Client: What surface does this 90-residue minibinder cover?

Consultant: A largely helical patch, mixing hydrophobic and charged side chains, on a bacterial cytokinin riboside 5'-monophosphate phosphoribohydrolase. Every structure and effect on binding here is a computed judgement, not a measurement.

Client: The target is: MPNGKRPKPQHAPKPPHQDPEFLSSTPARPIRILGEYIHPLVQLKREGIGDTVVMFGSARIESRETAQARHTRLKKENVSKMSAASLAKHRAALRHAKNLLEMSRYYEEARQLSHKLTSWSLTLGPRPRRFVVCSGGGPGIMEAANRGAYEAGGKSIGLSIELPHEQFANPYISPELSFNFKYFFMRKLWFAQIAKALIVFPGGFGTMDELWEMLTLLQTHKLPQHNIILIYGKKYWDEVLNWKAMVRWGTINEDEYKMLQFADTVDEAFDHIRAGLEKYHMGVDAFLQAY

The starting binder is: SDDDERFREVVRMLIRVKRRAERKARRTKDPEKREYYEELADFALALLIYLLANAFSDDRPEIVENVERQARLIAEIASDDAFFYIFGRR

This is the structural model for those sequences.
């Protein structure tokens, strides 16, 4: 039963937009999603971003410097005191480090391609900034992409996903263009929203997932005609995927296959991308020019 | 005016898209698919709130254009369950 005495006044509650418990609740989900739409929209417009070139690839492929250092360290270890079991493990680790060193070519090539693209992008002026490099914000090829742009003196974008455990964005992303998403579809929306090219480097399951998702999203959006889709590292991709078998069995059609361009050198990839962008995308899209 | 008509058309589109996503969420037995459609409906609602909050802004024409683009995207990806298997998963 209610007490007949009036309770003492309490401190006024915070407004809803300053209440972390409310903002984290299930009913506030539309507010959180709106934040993931508005925040990148505002930041991209503030920084004058007109469009992007998205670069995907393995998070496991390291710089040549890092891969070389690991290989050199393992090669210098004194094996004379190891048991037979320890020696077997050491030899397996050394073989793995050598394979990673070989794959590090793709880190350096992604870095070089990003540098070339950014250097060219800078000649187009900053109002707006055109064809800005965008990655998933993580390590490996994603880092190489952001690093190449950084070294060319340009800006780059990172669209990270919130993970339960470790959350690091690579250090080369422009800080004002580093975004972290809880909602996967919002992150995918922002990858595709202003992209004019998709460049896919060697990778495993995660890279393939992103490749397929982006291809489908771009096809759904097919409306942006002549988006460039470049599969980098033809030697790797021919070994792991039989593209023509997919056409033969009908799981993709000939027109879908013909949308893909292939390159195996930095200069070849750069020439394909620049030519396509110059031919089809030099007009400035007004999407991000107004709030 | 033409701007007022476009504004109202996008509002109606967002309402239709939200309702479609909500129906899809109610009809599925898969909890992950249900959450996916609920999130799409919440995005349509978020865009409606954004659009209405800017109904008298000098920037309204550009906001309407941007929101319409998103509304058409949501409409397309909500129209076919195949998109859940492509976009609703990690």
């Amino acid at each position: 039963m209610p007490n007949g005495k009036r309770p003492k006044p309490q401190h006024a509650p915070k407004p809803p937009h300053q209440d972390p418990e409310f903002l984290s609740s299930t009913p506030a989900r539309p507010i959180r999603i709106l934040g993931e739409y508005i925040h990148p929209l505002v930041q991209l417009k503030r920084e004058g971003i007109g469009d992007t070139v998205v670069m995907f690839g393995s998070a496991r492929i390291e710089s040549r410097e890092t891969a070389q250092a690991r290989h050199t360290r393992l090669k210098k270890e004194n094996v004379s005191k190891m048991s037979a079991a320890s020696l077997a493990k050491h030899r397996a680790a050394l073989r793995h480090a050598k394979n990673l060193l070989e794959m590090s070519r793709y880190y350096e090539e992604a870095r070089q391609l990003s540098h070339k693209l950014t250097s060219w992008s800078l000649t187009l002026g900053p109002r707006p900034r055109r064809f800005v490099v965008c990655s998933g914000g993580g390590p490996g090829i994603m880092e190489a992409a952001n690093r190449g742009a950084y070294e060319a003196g340009g800006k780059s974008i990172g669209l990270s996903i919130e993970l339960p455990h470790e959350q690091f964005a690579n250090p080369y992303i422009s800080p004002e263009l580093s975004f972290n998403f809880k909602y996967f579809f919002m992150r995918k929306l922002w990858f595709a929203q202003i992209a004019k090219a998709l460049i896919v480097f060697p990778g495993g399951f995660g890279t393939m997932d992103e490749l397929w998702e982006m291809l489908t999203l771009l096809q759904t959006h097919k409306l942006p005609q002549h988006n460039i889709i470049l599969i980098y590292g033809k030697k790797y991709w021919d070994e792991v995927l039989n593209w023509k078998a997919m056409v033969r069995w009908g799981t993709i059609n000939e027109d879908e296959y013909k949308m893909l361009q292939f390159a195996d050198t930095v200069d070849e990839a750069f020439d394909h991308i620049r030519a396509g962008l110059e031919k089809y995308h030099m007009g400035v899209d007004a999407f991000l020019q107004a709030y | 005016s033409d701007d007022d008509e476009r504004f109202r058309e996008v509002v109606r589109m967002l309402i239709r898209v939200k309702r479609r996503a909500e129906r899809k969420a109610r009809r599925t037995k898969d909890p992950e698919k249900r959450e996916y459609y609920e999130e799409l409906a919440d995005f349509a609602l978020a865009l409606l709130i954004y659009l209405l909050a800017n109904a008298f802004s000098d920037d309204r024409p550009e906001i309407v254009e941007n929101v319409e683009r998103q509304a058409r995207l949501i409409a397309e990806i909500a129209s076919d369950d195949a998109f859940f298997y492509i976009f609703g998963r990690r």

Is it likely to hurt binding if the binder has arginine in place of Glu39, lysine in place of Phe87 and lysine in place of Arg89?

Consultant: Yes, badly, by prediction. No reliable pose emerges. Phe87 lies against the target's Glu213, Thr216 and Leu217 in the starting binder, and lysine may suit that partly greasy spot poorly, but the swaps aren't separated.

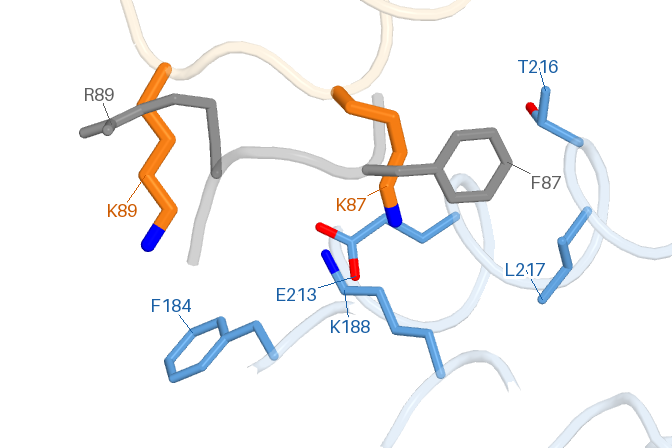
Lys87 and Lys89 overlaid on the earlier pose near target Phe184, Lys188 and Leu217, with old side chains gray, new ones orange and target residues blue. Here and below, any dashes link polar atoms that lie close in one sampled model; the discussion ignores those that don't recur across predictions.

Client: Should a design with lysine in place of Glu39, leucine in place of Glu62, glutamine in place of Asn66 and isoleucine in place of Arg69 bind worse than the start?

Consultant: Yes, it is predicted to. Lys39 keeps the same neighbours but brings positive charge beside the target's Arg29, a possible cost. Leu62 and Ile69 gain little contact, and Gln66 trades a hydrogen bond to the target's Phe287 backbone for one to Tyr291.

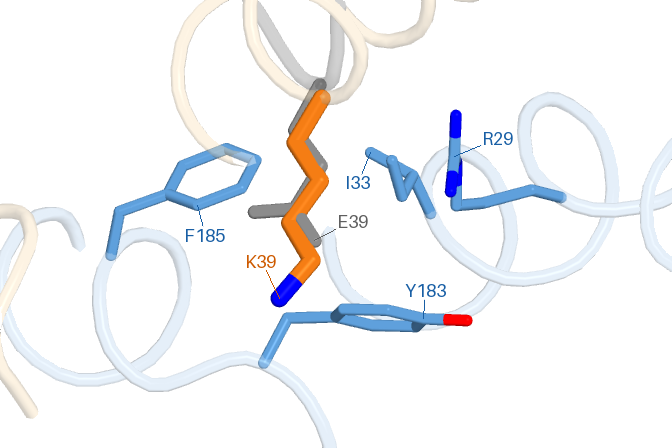
Lysine in place of Glu39, with target Arg29, Ile33, Tyr183 and Phe185.

Client: Do histidine in place of Phe43, leucine in place of Phe83 and leucine in place of Ile86 improve or worsen binding?

Consultant: They worsen predicted binding sharply, leaving no dependable pose. Phe43 normally nestles among the target's Ile33, Tyr37, Phe185, Met186 and Leu189. Polar histidine plausibly fits that hydrophobic cluster poorly, though the leucines may contribute.

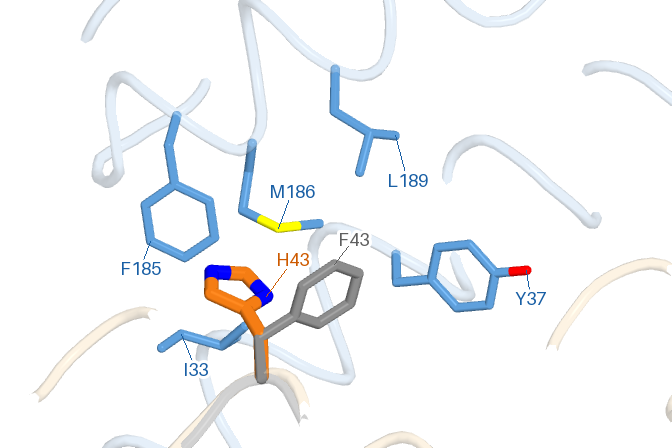
His43 overlaid on the earlier pose, among target Ile33, Tyr37, Phe185, Met186 and Leu189.

Client: Predict complex formation with methionine in place of Glu39, glutamate in place of Asp59, histidine in place of Asn66 and threonine in place of Gln70.

Consultant: It is predicted to be favoured, and this becomes the current lead. Met39 offers a nonpolar chain to the target's Ile33 and Phe185. Thr70 keeps the hydrogen bond to target Gln193 and adds one to Tyr37, which His66's backbone also bonds. Glu59 makes no lasting contact. Credit can't yet be divided.

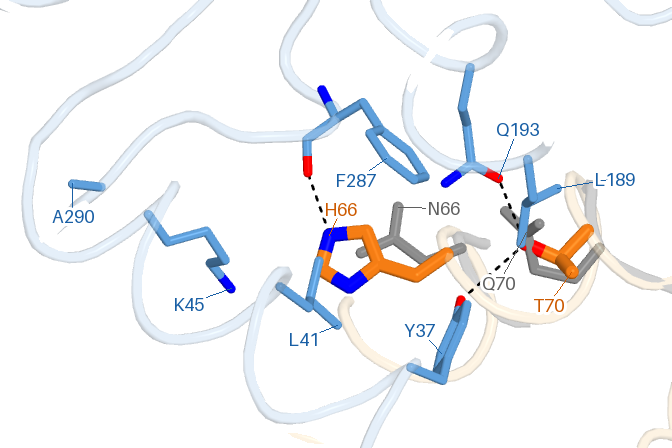
His66 and Thr70, with target Tyr37, Leu41, Gln193 and Phe287.

Client: Is arginine in place of Tyr85 favourable?

Consultant: It is computed to be neutral. The tyrosine has no stable partner and arginine only grazes the target's Glu213, so the position seems peripheral. The lead stands.

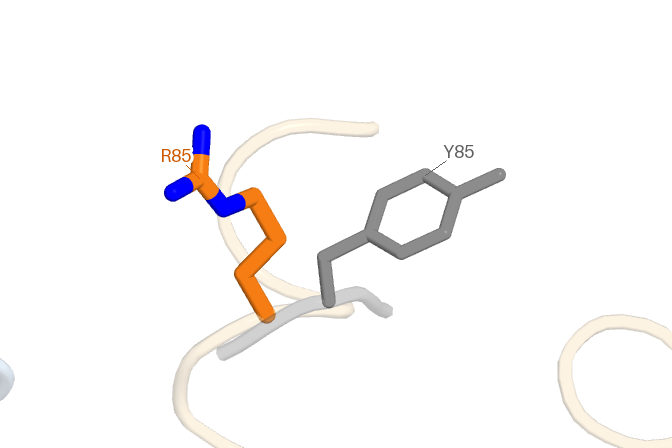
Arginine in place of Tyr85, with no target residue near enough to draw.

Client: Are aspartate in place of Glu76, arginine in place of Tyr85 and histidine in place of Arg90 likely to hurt?

Consultant: No, predicted binding stays about the same, so none is kept. Residue 76 leaves the target's Thr220 for a salt bridge with Lys222, while His90 loosens the contact with Phe184. Gains and losses may cancel.

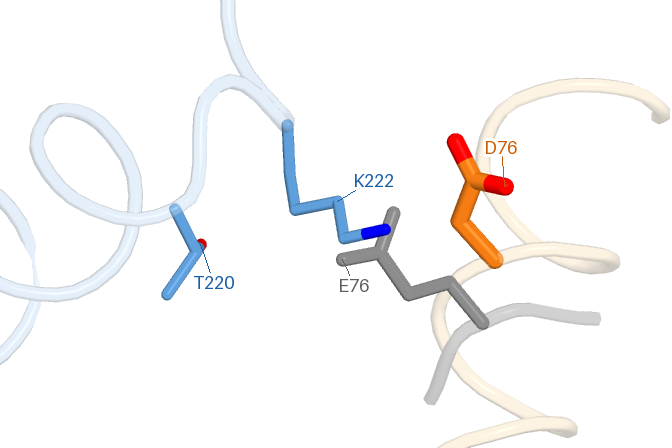
Aspartate in place of Glu76, with target Thr220 and Lys222.

Client: Should arginine in place of Asp42, phenylalanine in place of Leu47, asparagine in place of His66 and tyrosine in place of Phe83 give weaker binding than the lead?

Consultant: Yes, far weaker in the prediction, with no trustworthy pose. The lead's Asp42 forms a salt bridge with the target's Arg29, which arginine would turn into repulsion. A ring at 47 might also crowd target Tyr37.

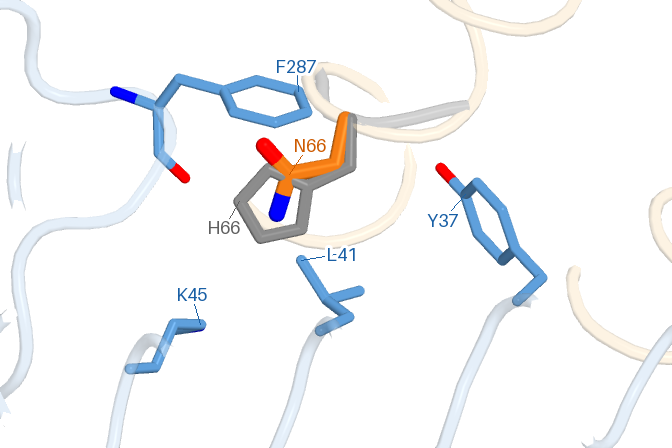
Asn66 overlaid on the earlier pose, with target Tyr37, Leu41, Lys45 and Phe287.

Client: Does asparagine in place of His66, alone, improve or worsen binding?

Consultant: Neither, by prediction, and His66 stays. Asparagine loses the target's Phe287 but keeps Leu41 and the backbone hydrogen bond to Tyr37. That points to the other three swaps for the previous collapse.

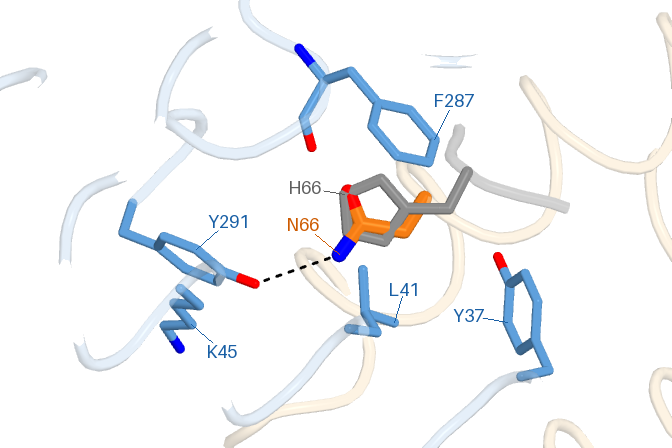
Asparagine in place of His66, with target Tyr37, Leu41, Phe287 and Tyr291.

Client: Predict the effect of aspartate in place of Glu76, methionine in place of Phe83 and valine in place of Ile86.

Consultant: The complex is predicted to be favoured, making this the current lead. Asp76 and flexible Met83 both reach the target's Lys222, as does the binder's Asp80. Smaller Val86 adds contact with target Leu217 and a backbone hydrogen bond to Lys188. Helix 4 may settle more snugly, but no single swap earns the credit.

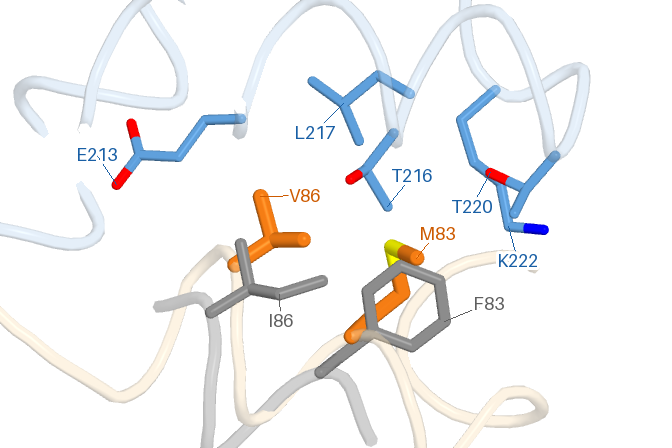
Val86 and Met83, with target Glu213, Thr216, Leu217, Thr220 and Lys222.

Client: Is asparagine in place of Arg69 a favourable swap?

Consultant: It is predicted to be neutral, so Arg69 remains. Asparagine gives up a salt bridge to the target's Asp285 and contact with Phe287, suggesting this loop adds little here.

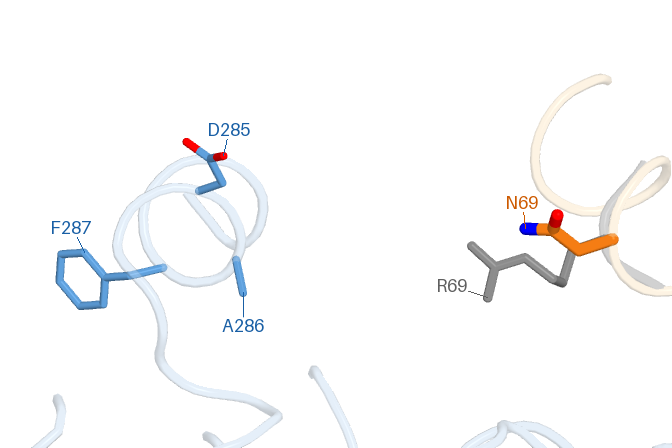
Asparagine in place of Arg69, with target Asp285, Ala286 and Phe287.

Client: Is glutamine in place of Thr70 likely to hurt?

Consultant: Yes, the predicted loss is large. Glutamine still bonds the target's Gln193, but the hydrogen bonds to Tyr37 from both residue 70 and His66's backbone disappear. Threonine's short hydroxyl side chain probably seats helix 3 against that tyrosine, and may explain the earlier gain when it arrived.

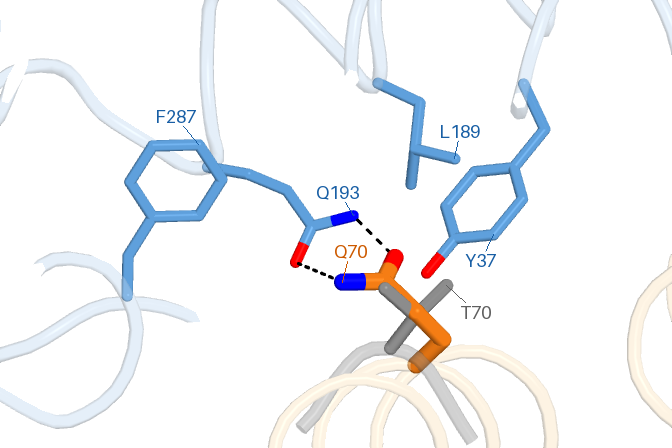
Glutamine in place of Thr70, with target Tyr37, Leu189, Gln193 and Phe287.

Client: Should a design with methionine in place of Glu35, leucine in place of Phe43, isoleucine in place of Thr70 and glycine in place of Leu73 bind worse?

Consultant: Yes, it is expected to bind much worse, and no convincing pose is found. Isoleucine lacks Thr70's hydroxyl, and leucine fills less space than Phe43. Glycine removes the side chain touching target Leu189 and may destabilise the helix. Any could be responsible.

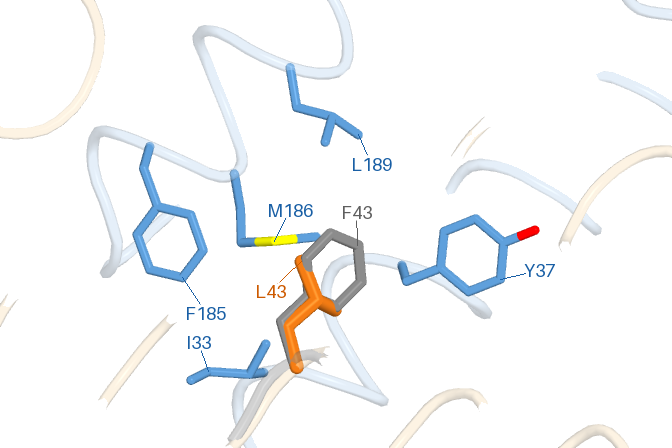
Leucine in place of Phe43, with target Ile33, Tyr37, Phe185, Met186 and Leu189.

Client: Do glutamate in place of Tyr36, histidine in place of Phe43, alanine in place of Thr70 and leucine in place of Phe87 improve or worsen binding?

Consultant: They greatly worsen it in the prediction, and the pose is uncertain. All three replaced rings touch the target's Phe185 in the lead, so its cover probably thins, while alanine can't make Thr70's hydrogen bonds.

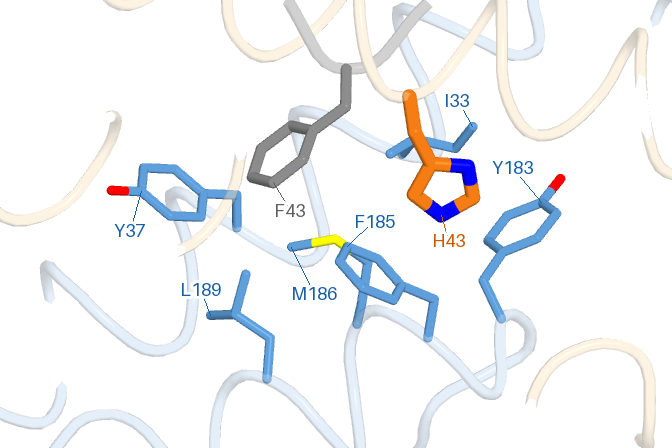
Histidine in place of Phe43, with target Ile33, Tyr37, Tyr183 and Phe185.

Client: Predict complex formation with asparagine in place of Phe43, arginine in place of Ala46, aspartate in place of Glu65 and glycine in place of Leu73.

Consultant: It is predicted to be strongly disfavoured, without a credible pose. Asparagine would put an amide in the hydrophobic cluster, and arginine may not fit where little Ala46 meets the target's Leu34. Gly73 further clouds the cause.

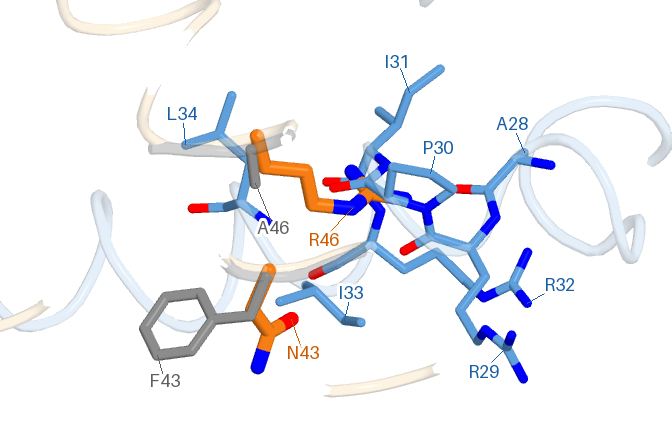
Asn43 and Arg46 overlaid on the earlier pose, with target Pro30, Ile33 and Leu34.

Client: Is arginine in place of Ala82 favourable?

Consultant: Yes, by prediction, and it joins the current lead. Alanine makes no steady contact, whereas arginine's long chain reaches the target's Thr220. That packing apparently outweighs the like charge of nearby target Lys222 and a lost salt bridge from binder Glu38 to target Arg29.

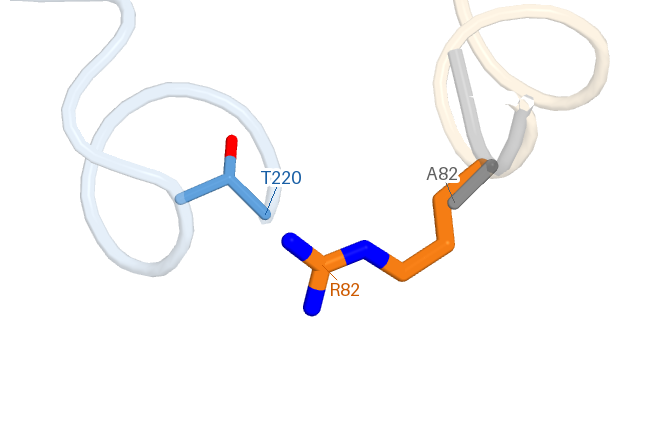
Arginine in place of Ala82, with target Thr220.

Client: Are leucine in place of Arg20, arginine in place of Tyr85 and histidine in place of Arg90 likely to hurt?

Consultant: No, predicted binding is essentially unchanged, and they aren't kept. Position 20 is off the interface, Arg85 merely brushes the target, and His90 rests on target Phe184 as arginine does.

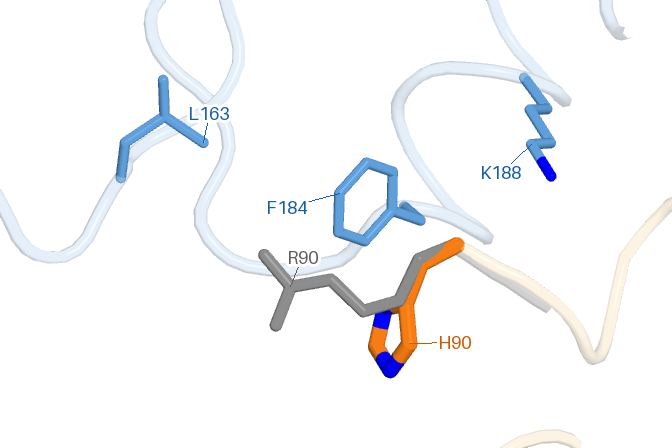
Histidine in place of Arg90, with target Leu163, Phe184 and Lys188.

Client: Which design is best overall?

Consultant: The one carrying Met39, Glu59, His66, Thr70, Asp76, Arg82, Met83 and Val86, predicted to bind far better than the start, with a confidently modelled interface: SDDDERFREVVRMLIRVKRRAERKARRTKDPEKREYYEMLADFALALLIYLLANAFSDERPEIVEHVERTARLIADIASDDRMFYVFGRR

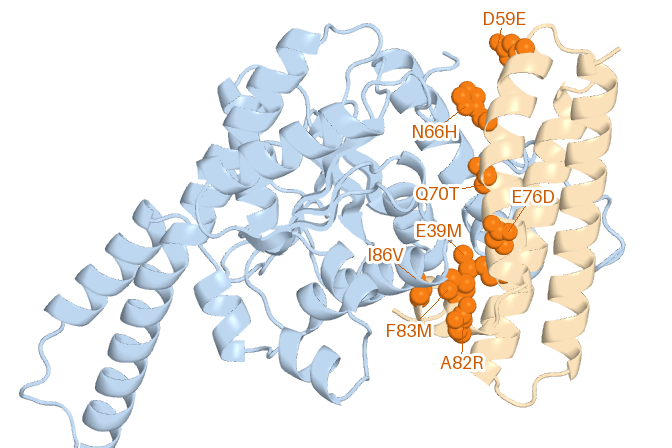
The final complex, target pale blue and binder pale orange, with changed side chains as orange spheres.

Client: What does this target want from a binder?

Consultant: The predictions favour hydrophobic cover for the target's Ile33, Tyr37, Phe185 and Leu189, supplied by the binder's Met39, Phe43, Leu73 and Phe87. They favour threonine at binder position 70, bonding target Tyr37 and Gln193, and an acid at 42 facing Arg29. Around target Thr216 to Lys222, they favour Arg82 and the combination of Asp76, Met83 and Val86. Binder positions 66, 69, 85 and 90 tolerate the swaps in the neutral designs.

They clearly disfavour glutamine at 70. Smaller or polar residues at 43, positive charge at 39, 42 or 87, bulk at 46 and glycine at 73 also look best avoided, though these appear only alongside other swaps.